Q: A tryptophan on a strand, with aspartates and other aromatic residues nearby, marks this site on the DUF6984 domain-containing protein from Mesorhizobium. The binder is a nanobody, and both chains are numbered sequentially.

Target: MAIVLPLETEVLNELRLELLKFLSDHSGLSVPAAVSFTKMDDGDMGSFEAVAVGHSLTTKARLISDFAYTDVDGMGVLVSAFSDGHVISAVDFWRYDFGPILSFPEAKDLEAR

Starting nanobody: QVQLQESGGGLVQPGGSLRLSCAASGFTLSRTHVSWVRQAPGEGREWVSGISPGSDFTDYADSVKGRFTIARDNVKNTLYLLMDSLKSDDTAVYYCAKKGSRFLVDDDGRGLSWGQGTQVTVSS

Structure prediction before any mutation:
Amino acid sequence: MAIVLPLETEVLNELRLELLKFLSDHSGLSVPAAVSFTKMDDGDMGSFEAVAVGHSLTTKARLISDFAYTDVDGMGVLVSAFSDGHVISAVDFWRYDFGPILSFPEAKDLEAR
Amino acid sequence: QVQLQESGGGLVQPGGSLRLSCAASGFTLSRTHVSWVRQAPGEGREWVSGISPGSDFTDYADSVKGRFTIARDNVKNTLYLLMDSLKSDDTAVYYCAKKGSRFLVDDDGRGLSWGQGTQVTVSS
């Protein structure tokens, strides 16, 4: 079961880090020792950027993987990893009806697409 | 500027078929999450089908699975919804919509964009 929202930012960032680790491991990429997370303005679908401390945000990232989970109301959500070739720099969430996500996934909730 | 324009709706008898089109301009469809959503009179919007960027992953609401097909023509930058075996319950205004993504150079990264819709009426 995905973790129901809302959550405190500190808790959400812990979940973002765990998701980033899962996606990076799946793609054979490492996770930087220190990462800063920034929420995207996407209508609260859950998308975020991951920027390694001491690095610049990149605008040239490629889609490298897709995963899906089912939100608590039954709506599908696609979770997509974007990488600059070195690290995952963004994780994109697309809830199929474009509404805000109601829950945040853990690794066990995700199925590869 | 982002524009979505639906067409192809009309009046059809039960069991009939229609093809809806969504002409997109100001962004590249194949790099964007795009969906068909419908709204019947007096009801909320219901997601129908969607297609992911890059991977050609598609999904459908249970109510239309096996009857509707989403397709994308990347050359024409046009999204389609092929509807077969239409039922009276499919009567609705059909919209295409896209999610913004600031990782796409032709997208301003802002919220949702919707078309004006096209009416589908299934009536005996």
């Amino acid at each position: 079961m995905a973790i129901v929202l809302p959550l405190e930012t500190e808790v959400l960032n812990e979940l973002r880090l765990e998701l980033l680790k899962f996606l990076s491991d799946h793609s054979g990429l490492s996770v930087p020792a220190a990462v800063s997370f920034t929420k995207m303005d996407d209508g609260d679908m859950g998308s975020f950027e991951a920027v390694a401390v001491g690095h610049s945000l990149t605008t040239k990232a490629r889609l490298i993987s897709d995963f899906a989970y089912t939100d608590v109301d039954g709506m599908g959500v696609l979770v997509s990893a974007f990488s600059d070739g070195h690290v995952i720099s963004a994780v994109d969430f697309w809830r199929y009806d474009f509404g805000p996500i109601l829950s945040f996934p853990e690794a066990k909730d995700l199925e590869a697409r | 500027q982002v524009q979505l324009q639906e067409s192809g709706g009309g009046l059809v008898q039960p069991g009939g078929s229609l093809r809806l089109s969504c002409a997109a301009s100001g962004f590249t469809l194949s790099r964007t999450h795009v969906s068909w959503v419908r709204q019947a009179p007096g009801e909320g919007r219901e997601w129908v089908s969607g297609i992911s960027p890059g991977s050609d992953f598609t999904d459908y609401a249970d109510s239309v699975k096996g009857r509707f097909t989403i397709a994308r023509d990347n050359v024409k930058n046009t999204l389609y919804l092929l509807m077969d075996s239409l039922k009276s319950d499919d009567t609705a205004v059909y919209y295409c919509a896209k999610k913004g993504s600031r990782f796409l150079v032709d997208d301003d990264g802002r919220g949702l964009s919707w078309g004006q819709g096209t009416q589908v009426t299934v009536s005996s």

How do they meet?

A: The target's tryptophan, W94, lies against binder H33 and K99, both of which also make polar contacts with target D92. Target Y96 and F98 offer further aromatic surface. However believable, every structure and binding effect here is computed, not measured.

Q: With this design as the parent, would I to V at position 51 tighten or loosen the grip?

A: Neither, by prediction. Both side chains in this CDR2 position only graze target W94. The parent stays unless a variant beats it.

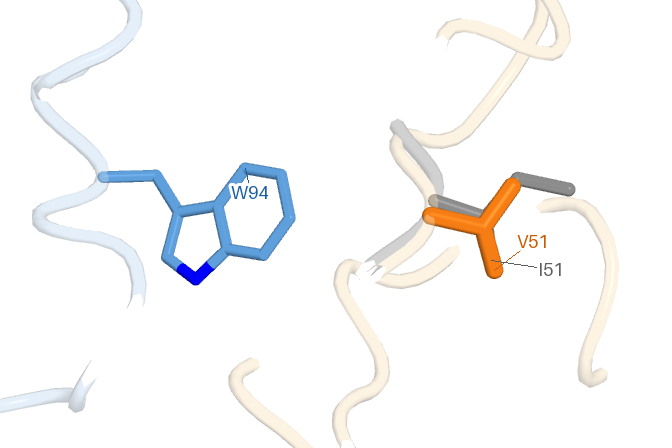
I to V at position 51, with the old side chain gray, the new one orange and target W94 blue. Here and below, any dashes link polar atoms that lie close in one sampled model; the description keeps to bonds found in a majority of the models.

Q: Does R to K at position 102 strengthen the hold?

A: No, predicted binding stays roughly where it is. Lysine keeps both the positive charge at this CDR3 position and the salt bridge to target E49.

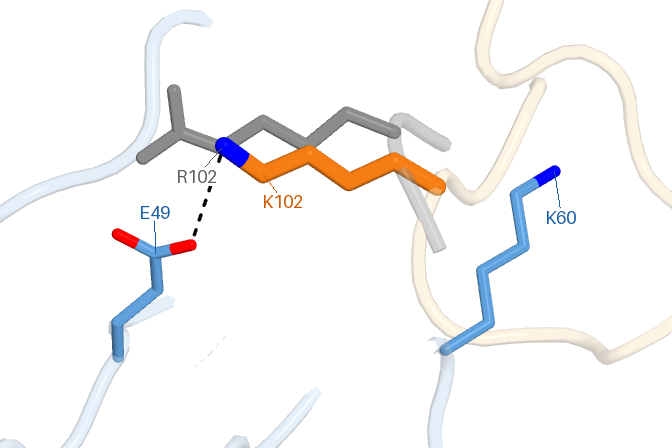
R to K at position 102, with target E49 and K60.

Q: What affinity change is expected from F to W at position 103?

A: None to speak of is predicted. This CDR3 phenylalanine rests on target M40 and A90, and tryptophan also reaches E49, F82 and D92. Binder S55 loses its hydrogen bond to target D66, which may offset the wider contact.

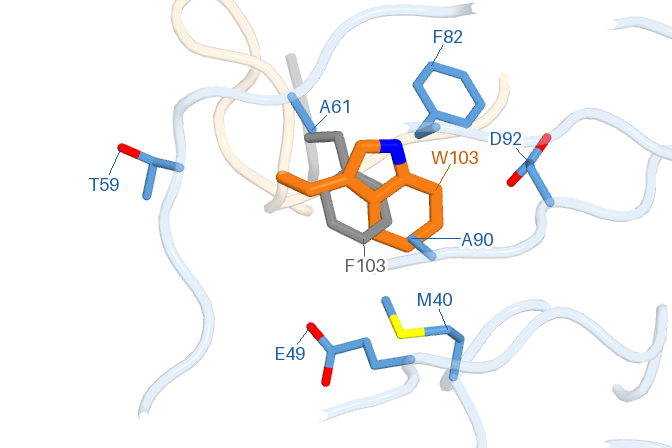
F to W at position 103, with target M40, E49, F82, A90 and D92.

Q: Does S to L at position 35 make a better binder?

A: No, a worse one, as modelled. This CDR1 serine hydrogen-bonds to the backbone of target Y96 and touches F98. Leucine is bulkier and has no hydroxyl, so it probably fits poorly, but the variant cannot be placed reliably on the target.

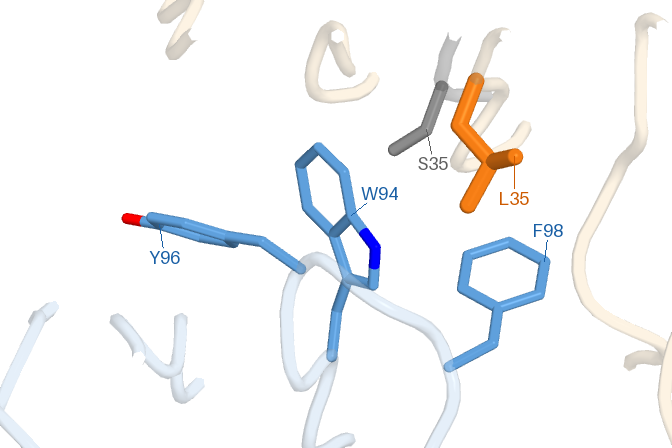
S to L at position 35, with target W94, Y96 and F98.

Q: Rank H to Y at position 33 against the parent: which binds more strongly?

A: The variant is predicted to be far stronger and becomes the parent. This CDR1 ring stays against target W94, while its hydrogen bond moves from target D92 to S80. Binder S101 now bonds to target D92, and binder L104 meets target F82. The longer ring seems to suit this patch, although binder K99 loses its salt bridge to target D92 and binder W47 its bond to the target Y96 backbone.

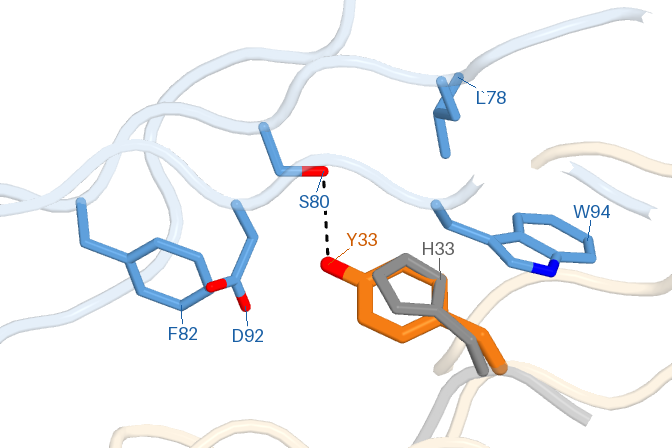
H to Y at position 33, with target S80, F82, D92 and W94.

Q: Would S to R at position 55 tighten or loosen the grip?

A: Tighten it, the prediction says, so this mutation is carried forward too. In the parent, this CDR2 serine has no lasting partner. Arginine lies along target L63, forms a salt bridge with D66 and hydrogen-bonds to the backbone of R113. Its long, charge-tipped chain plausibly suits a spot that is part greasy, part acidic.

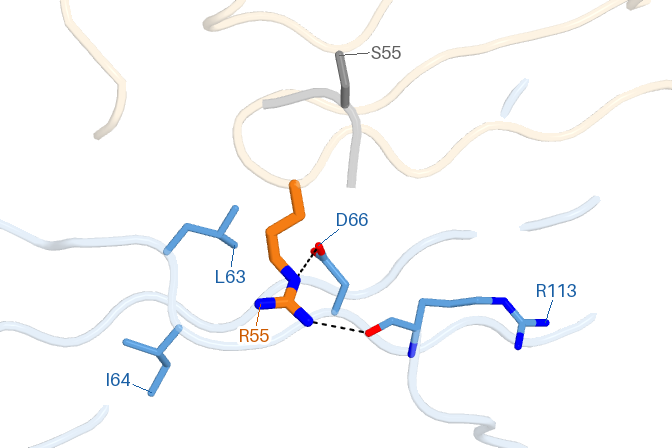
S to R at position 55, the old binder overlaid on the new pose, with target L63, D66 and R113.

Q: Does going back from Y to H at position 33 strengthen the hold?

A: No, computed binding gets much weaker. In the current parent, binder Y33 hydrogen-bonds to target D92 and presses against both D92 and W94. Histidine keeps the bond and the tryptophan contact but no longer packs against the aspartate, suggesting that the smaller ring underfills the site.

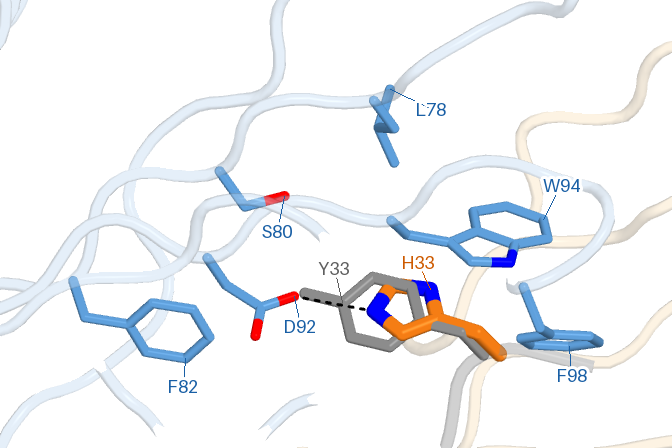
Y to H at position 33, with target D92 and W94.

Q: How is affinity expected to change with A to L at position 97?

A: A decrease is predicted. Either residue, at the base of CDR3, touches target F98, so the contacts do not explain the loss. Crowding is one possibility.

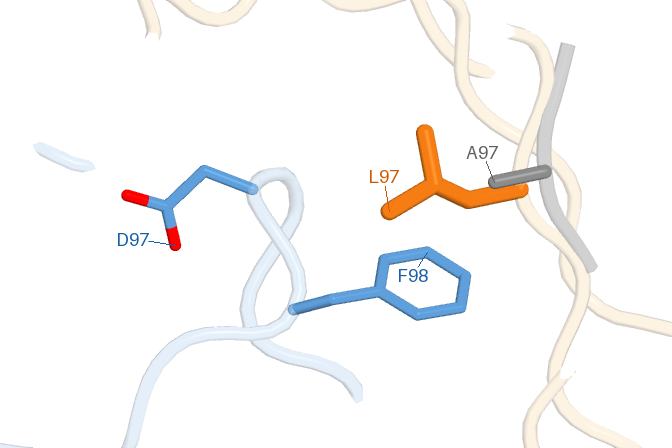
A to L at position 97, with target D97 and F98.

Q: Does R to E at position 102 improve the binder?

A: No, it is predicted to be no different. Reversing the charge removes the salt bridge to target E49, but glutamate leans on target M40, and binder F103 picks up target E49 and D92. The bridge appears dispensable.

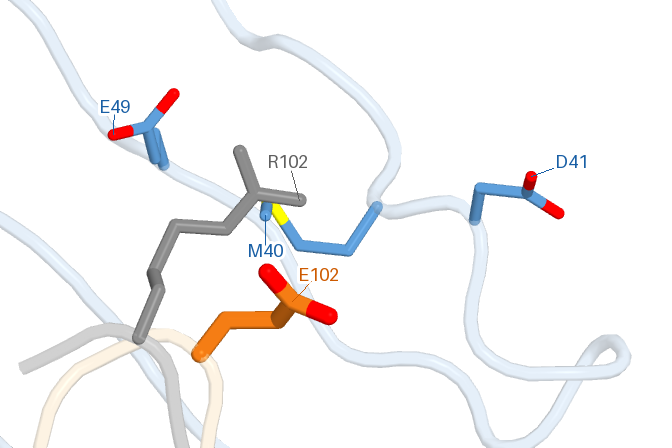
R to E at position 102, with target M40, D41 and E49.

Q: Which binds more strongly, the parent or Y to F at position 33?

A: The parent, by a wide predicted margin. Phenylalanine still meets target W94 but loses both the hydrogen bond and the packing with target D92. Only the hydroxyl is removed, which points to that group as important.

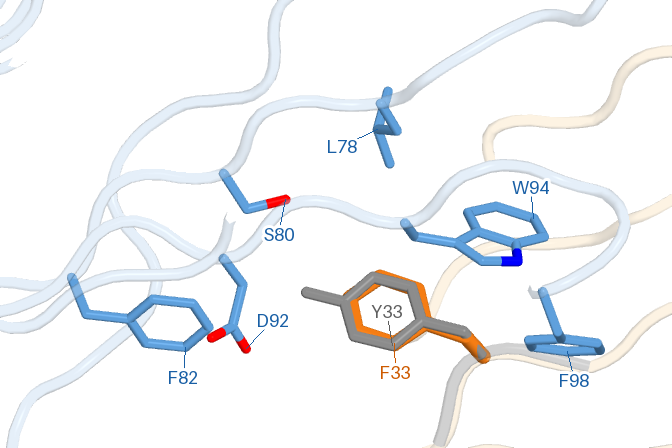
Y to F at position 33, with target S80, D92 and W94.

Q: Would Y to K at position 33 tighten or loosen the grip?

A: Loosen it greatly, in the model, even though lysine forms a salt bridge with target D92, bonds to S80 and touches W94. Packing against the aspartate goes, and binder S52, R55 and F57 lose contact with target W94, L63 and L78 respectively. Charge apparently cannot replace a hydroxyl-bearing ring.

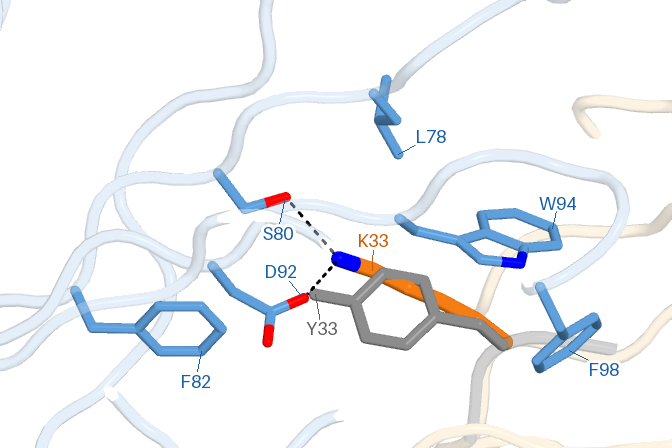
Y to K at position 33, with target S80, D92 and W94.

Q: Does S to H at position 101 strengthen the hold?

A: No, predicted binding gets weaker. This CDR3 serine hydrogen-bonds to target D92, whereas histidine only rests against that residue and target M40. Binder K99 regains its salt bridge to the aspartate, but that seemingly does not make up for the small hydroxyl.

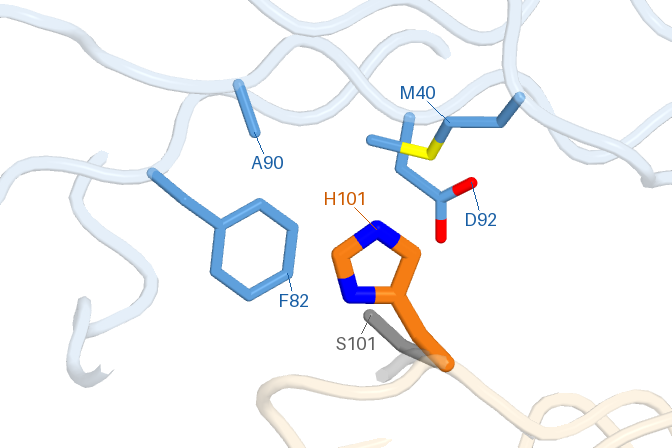
S to H at position 101, with target M40 and D92.

Q: What is the expected affinity change for P to G at position 53?

A: A large predicted decrease. Either residue merely brushes target L63, so the effect is probably indirect, with glycine loosening a CDR2 loop that proline stiffens. Elsewhere, binder Y33 stops packing against target D92, among other losses.

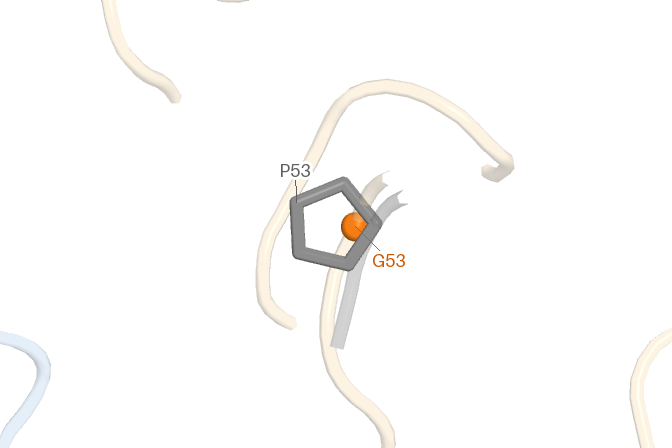
P to G at position 53, with no target residue near enough to draw.

Q: Does S to L at position 52 make a better binder?

A: No, a much worse one, by prediction. The CDR2 serine sits against target W94, and leucine adds target L78. However, binder F57 comes away from target L78 and Y96, and binder R55 from target L63. The added bulk may push its own neighbours off the surface.

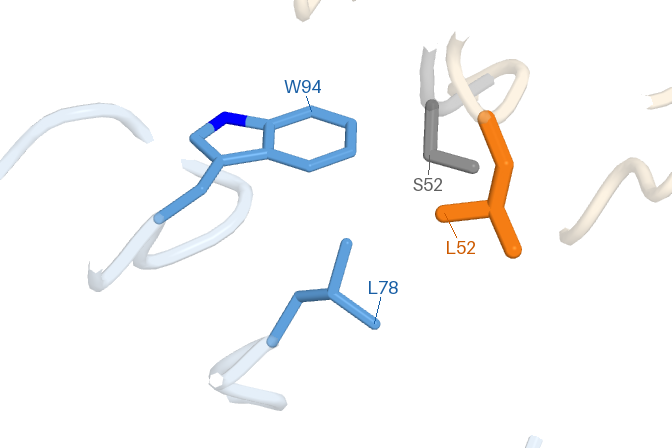
S to L at position 52, with target L78 and W94.

Q: How does G to Y at position 109 rank against the parent?

A: They look equivalent in the prediction. Neither residue at this CDR3 position keeps in touch with the target, so the ring seems to have nothing to engage.

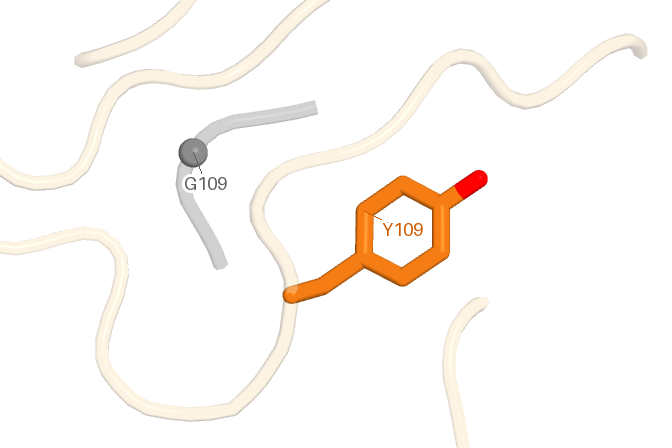
G to Y at position 109, the old binder overlaid on the new pose, with no target residue near enough to draw.

Q: Would R to H at position 110 tighten or loosen the grip?

A: Likely neither, as modelled. This next CDR3 position also lacks a stable target partner with either side chain.

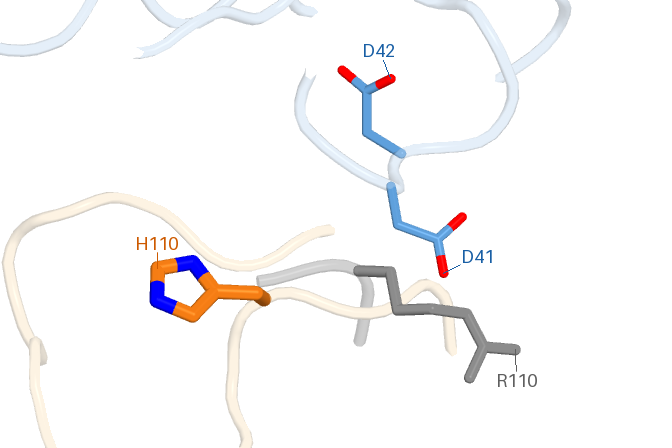
R to H at position 110, with target D41 and D42.

Q: Does F to H at position 103 strengthen the hold?

A: No, computed binding stays about level. Histidine covers target A61, F82 and A90 just as phenylalanine does. Together with the tryptophan variant, this suggests that several kinds of ring will serve.

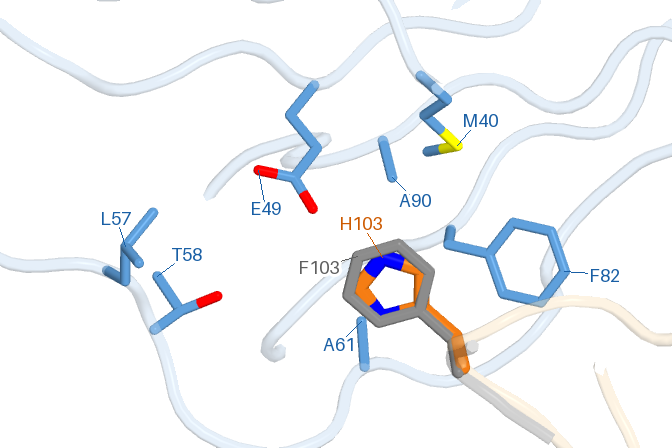
F to H at position 103, with target A61, F82 and A90.

Q: What should G to D at position 50 do to affinity?

A: A steep decrease is predicted. This CDR2 glycine only skims target W94, and the variant has no trustworthy pose from which to read contacts. There may be little room for a side chain here, especially a charged one beside aromatic rings.

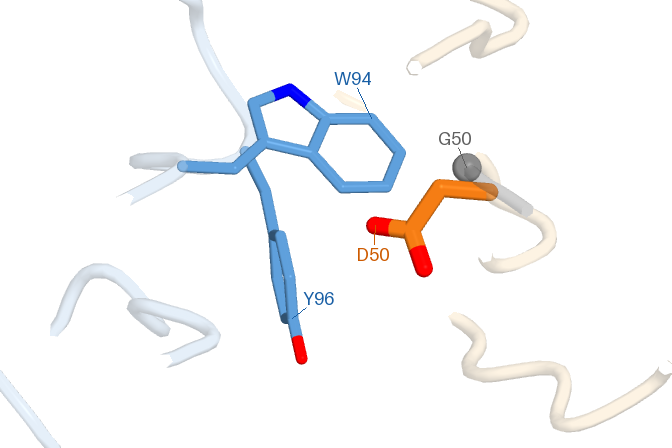
G to D at position 50, with target W94 and Y96.

Q: Does K to F at position 99 make a better binder?

A: Yes, it is predicted to, and the mutation is kept. Phenylalanine preserves this CDR3 position's packing against target D42, M45 and F98, while giving up the salt bridge to D42 and a hydrogen bond to the F93 backbone. A ring probably suits the methionine and phenylalanine better than a charge that must shed water. Binder D59 also gains a hydrogen bond to target Y96.

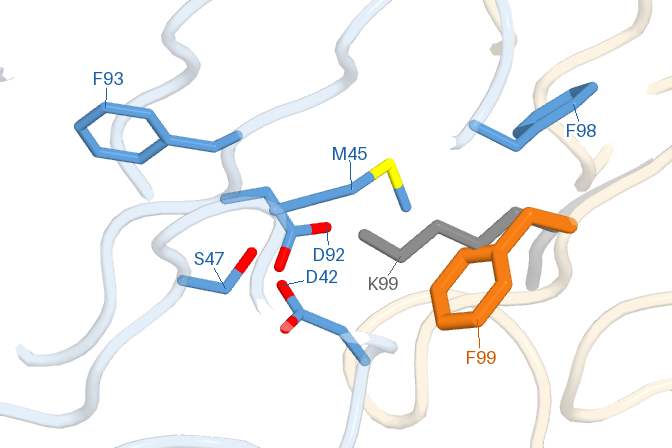
K to F at position 99, with target D42, M45, F93 and F98.

Q: Which design comes out best overall?

A: The one combining H to Y at position 33, S to R at position 55 and K to F at position 99. It is predicted to bind far better than the start, with a confidently modelled interface.

Final nanobody: QVQLQESGGGLVQPGGSLRLSCAASGFTLSRTYVSWVRQAPGEGREWVSGISPGRDFTDYADSVKGRFTIARDNVKNTLYLLMDSLKSDDTAVYYCAKFGSRFLVDDDGRGLSWGQGTQVTVSS

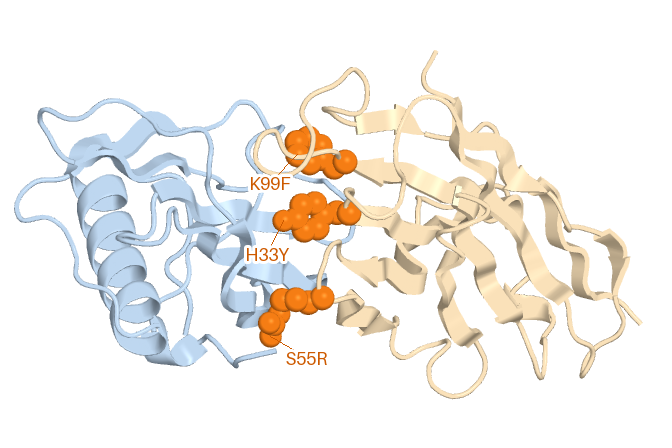
The final complex, with the target pale blue, the binder pale orange and side chains that differ from the start as orange spheres.

Q: What does this target want from a binder?

A: The predictions favor tyrosine at binder position 33, with its ring on target W94 and its hydroxyl at D92; histidine, phenylalanine and lysine all fall far short. They also favor arginine at 55 reaching target D66, phenylalanine at 99 against target M45 and F98, and serines at 35 and 101 bonding to the target's Y96 backbone and D92. Binder W47, F57 and D59 surround target Y96, though no variant tests them.

Binder positions 51, 102, 103, 109 and 110 tolerate the mutations tried, without gain. The predictions argue against leucine in place of the small residues at 35, 52 and 97, histidine at 101, aspartate at 50, and glycine in place of the proline at 53.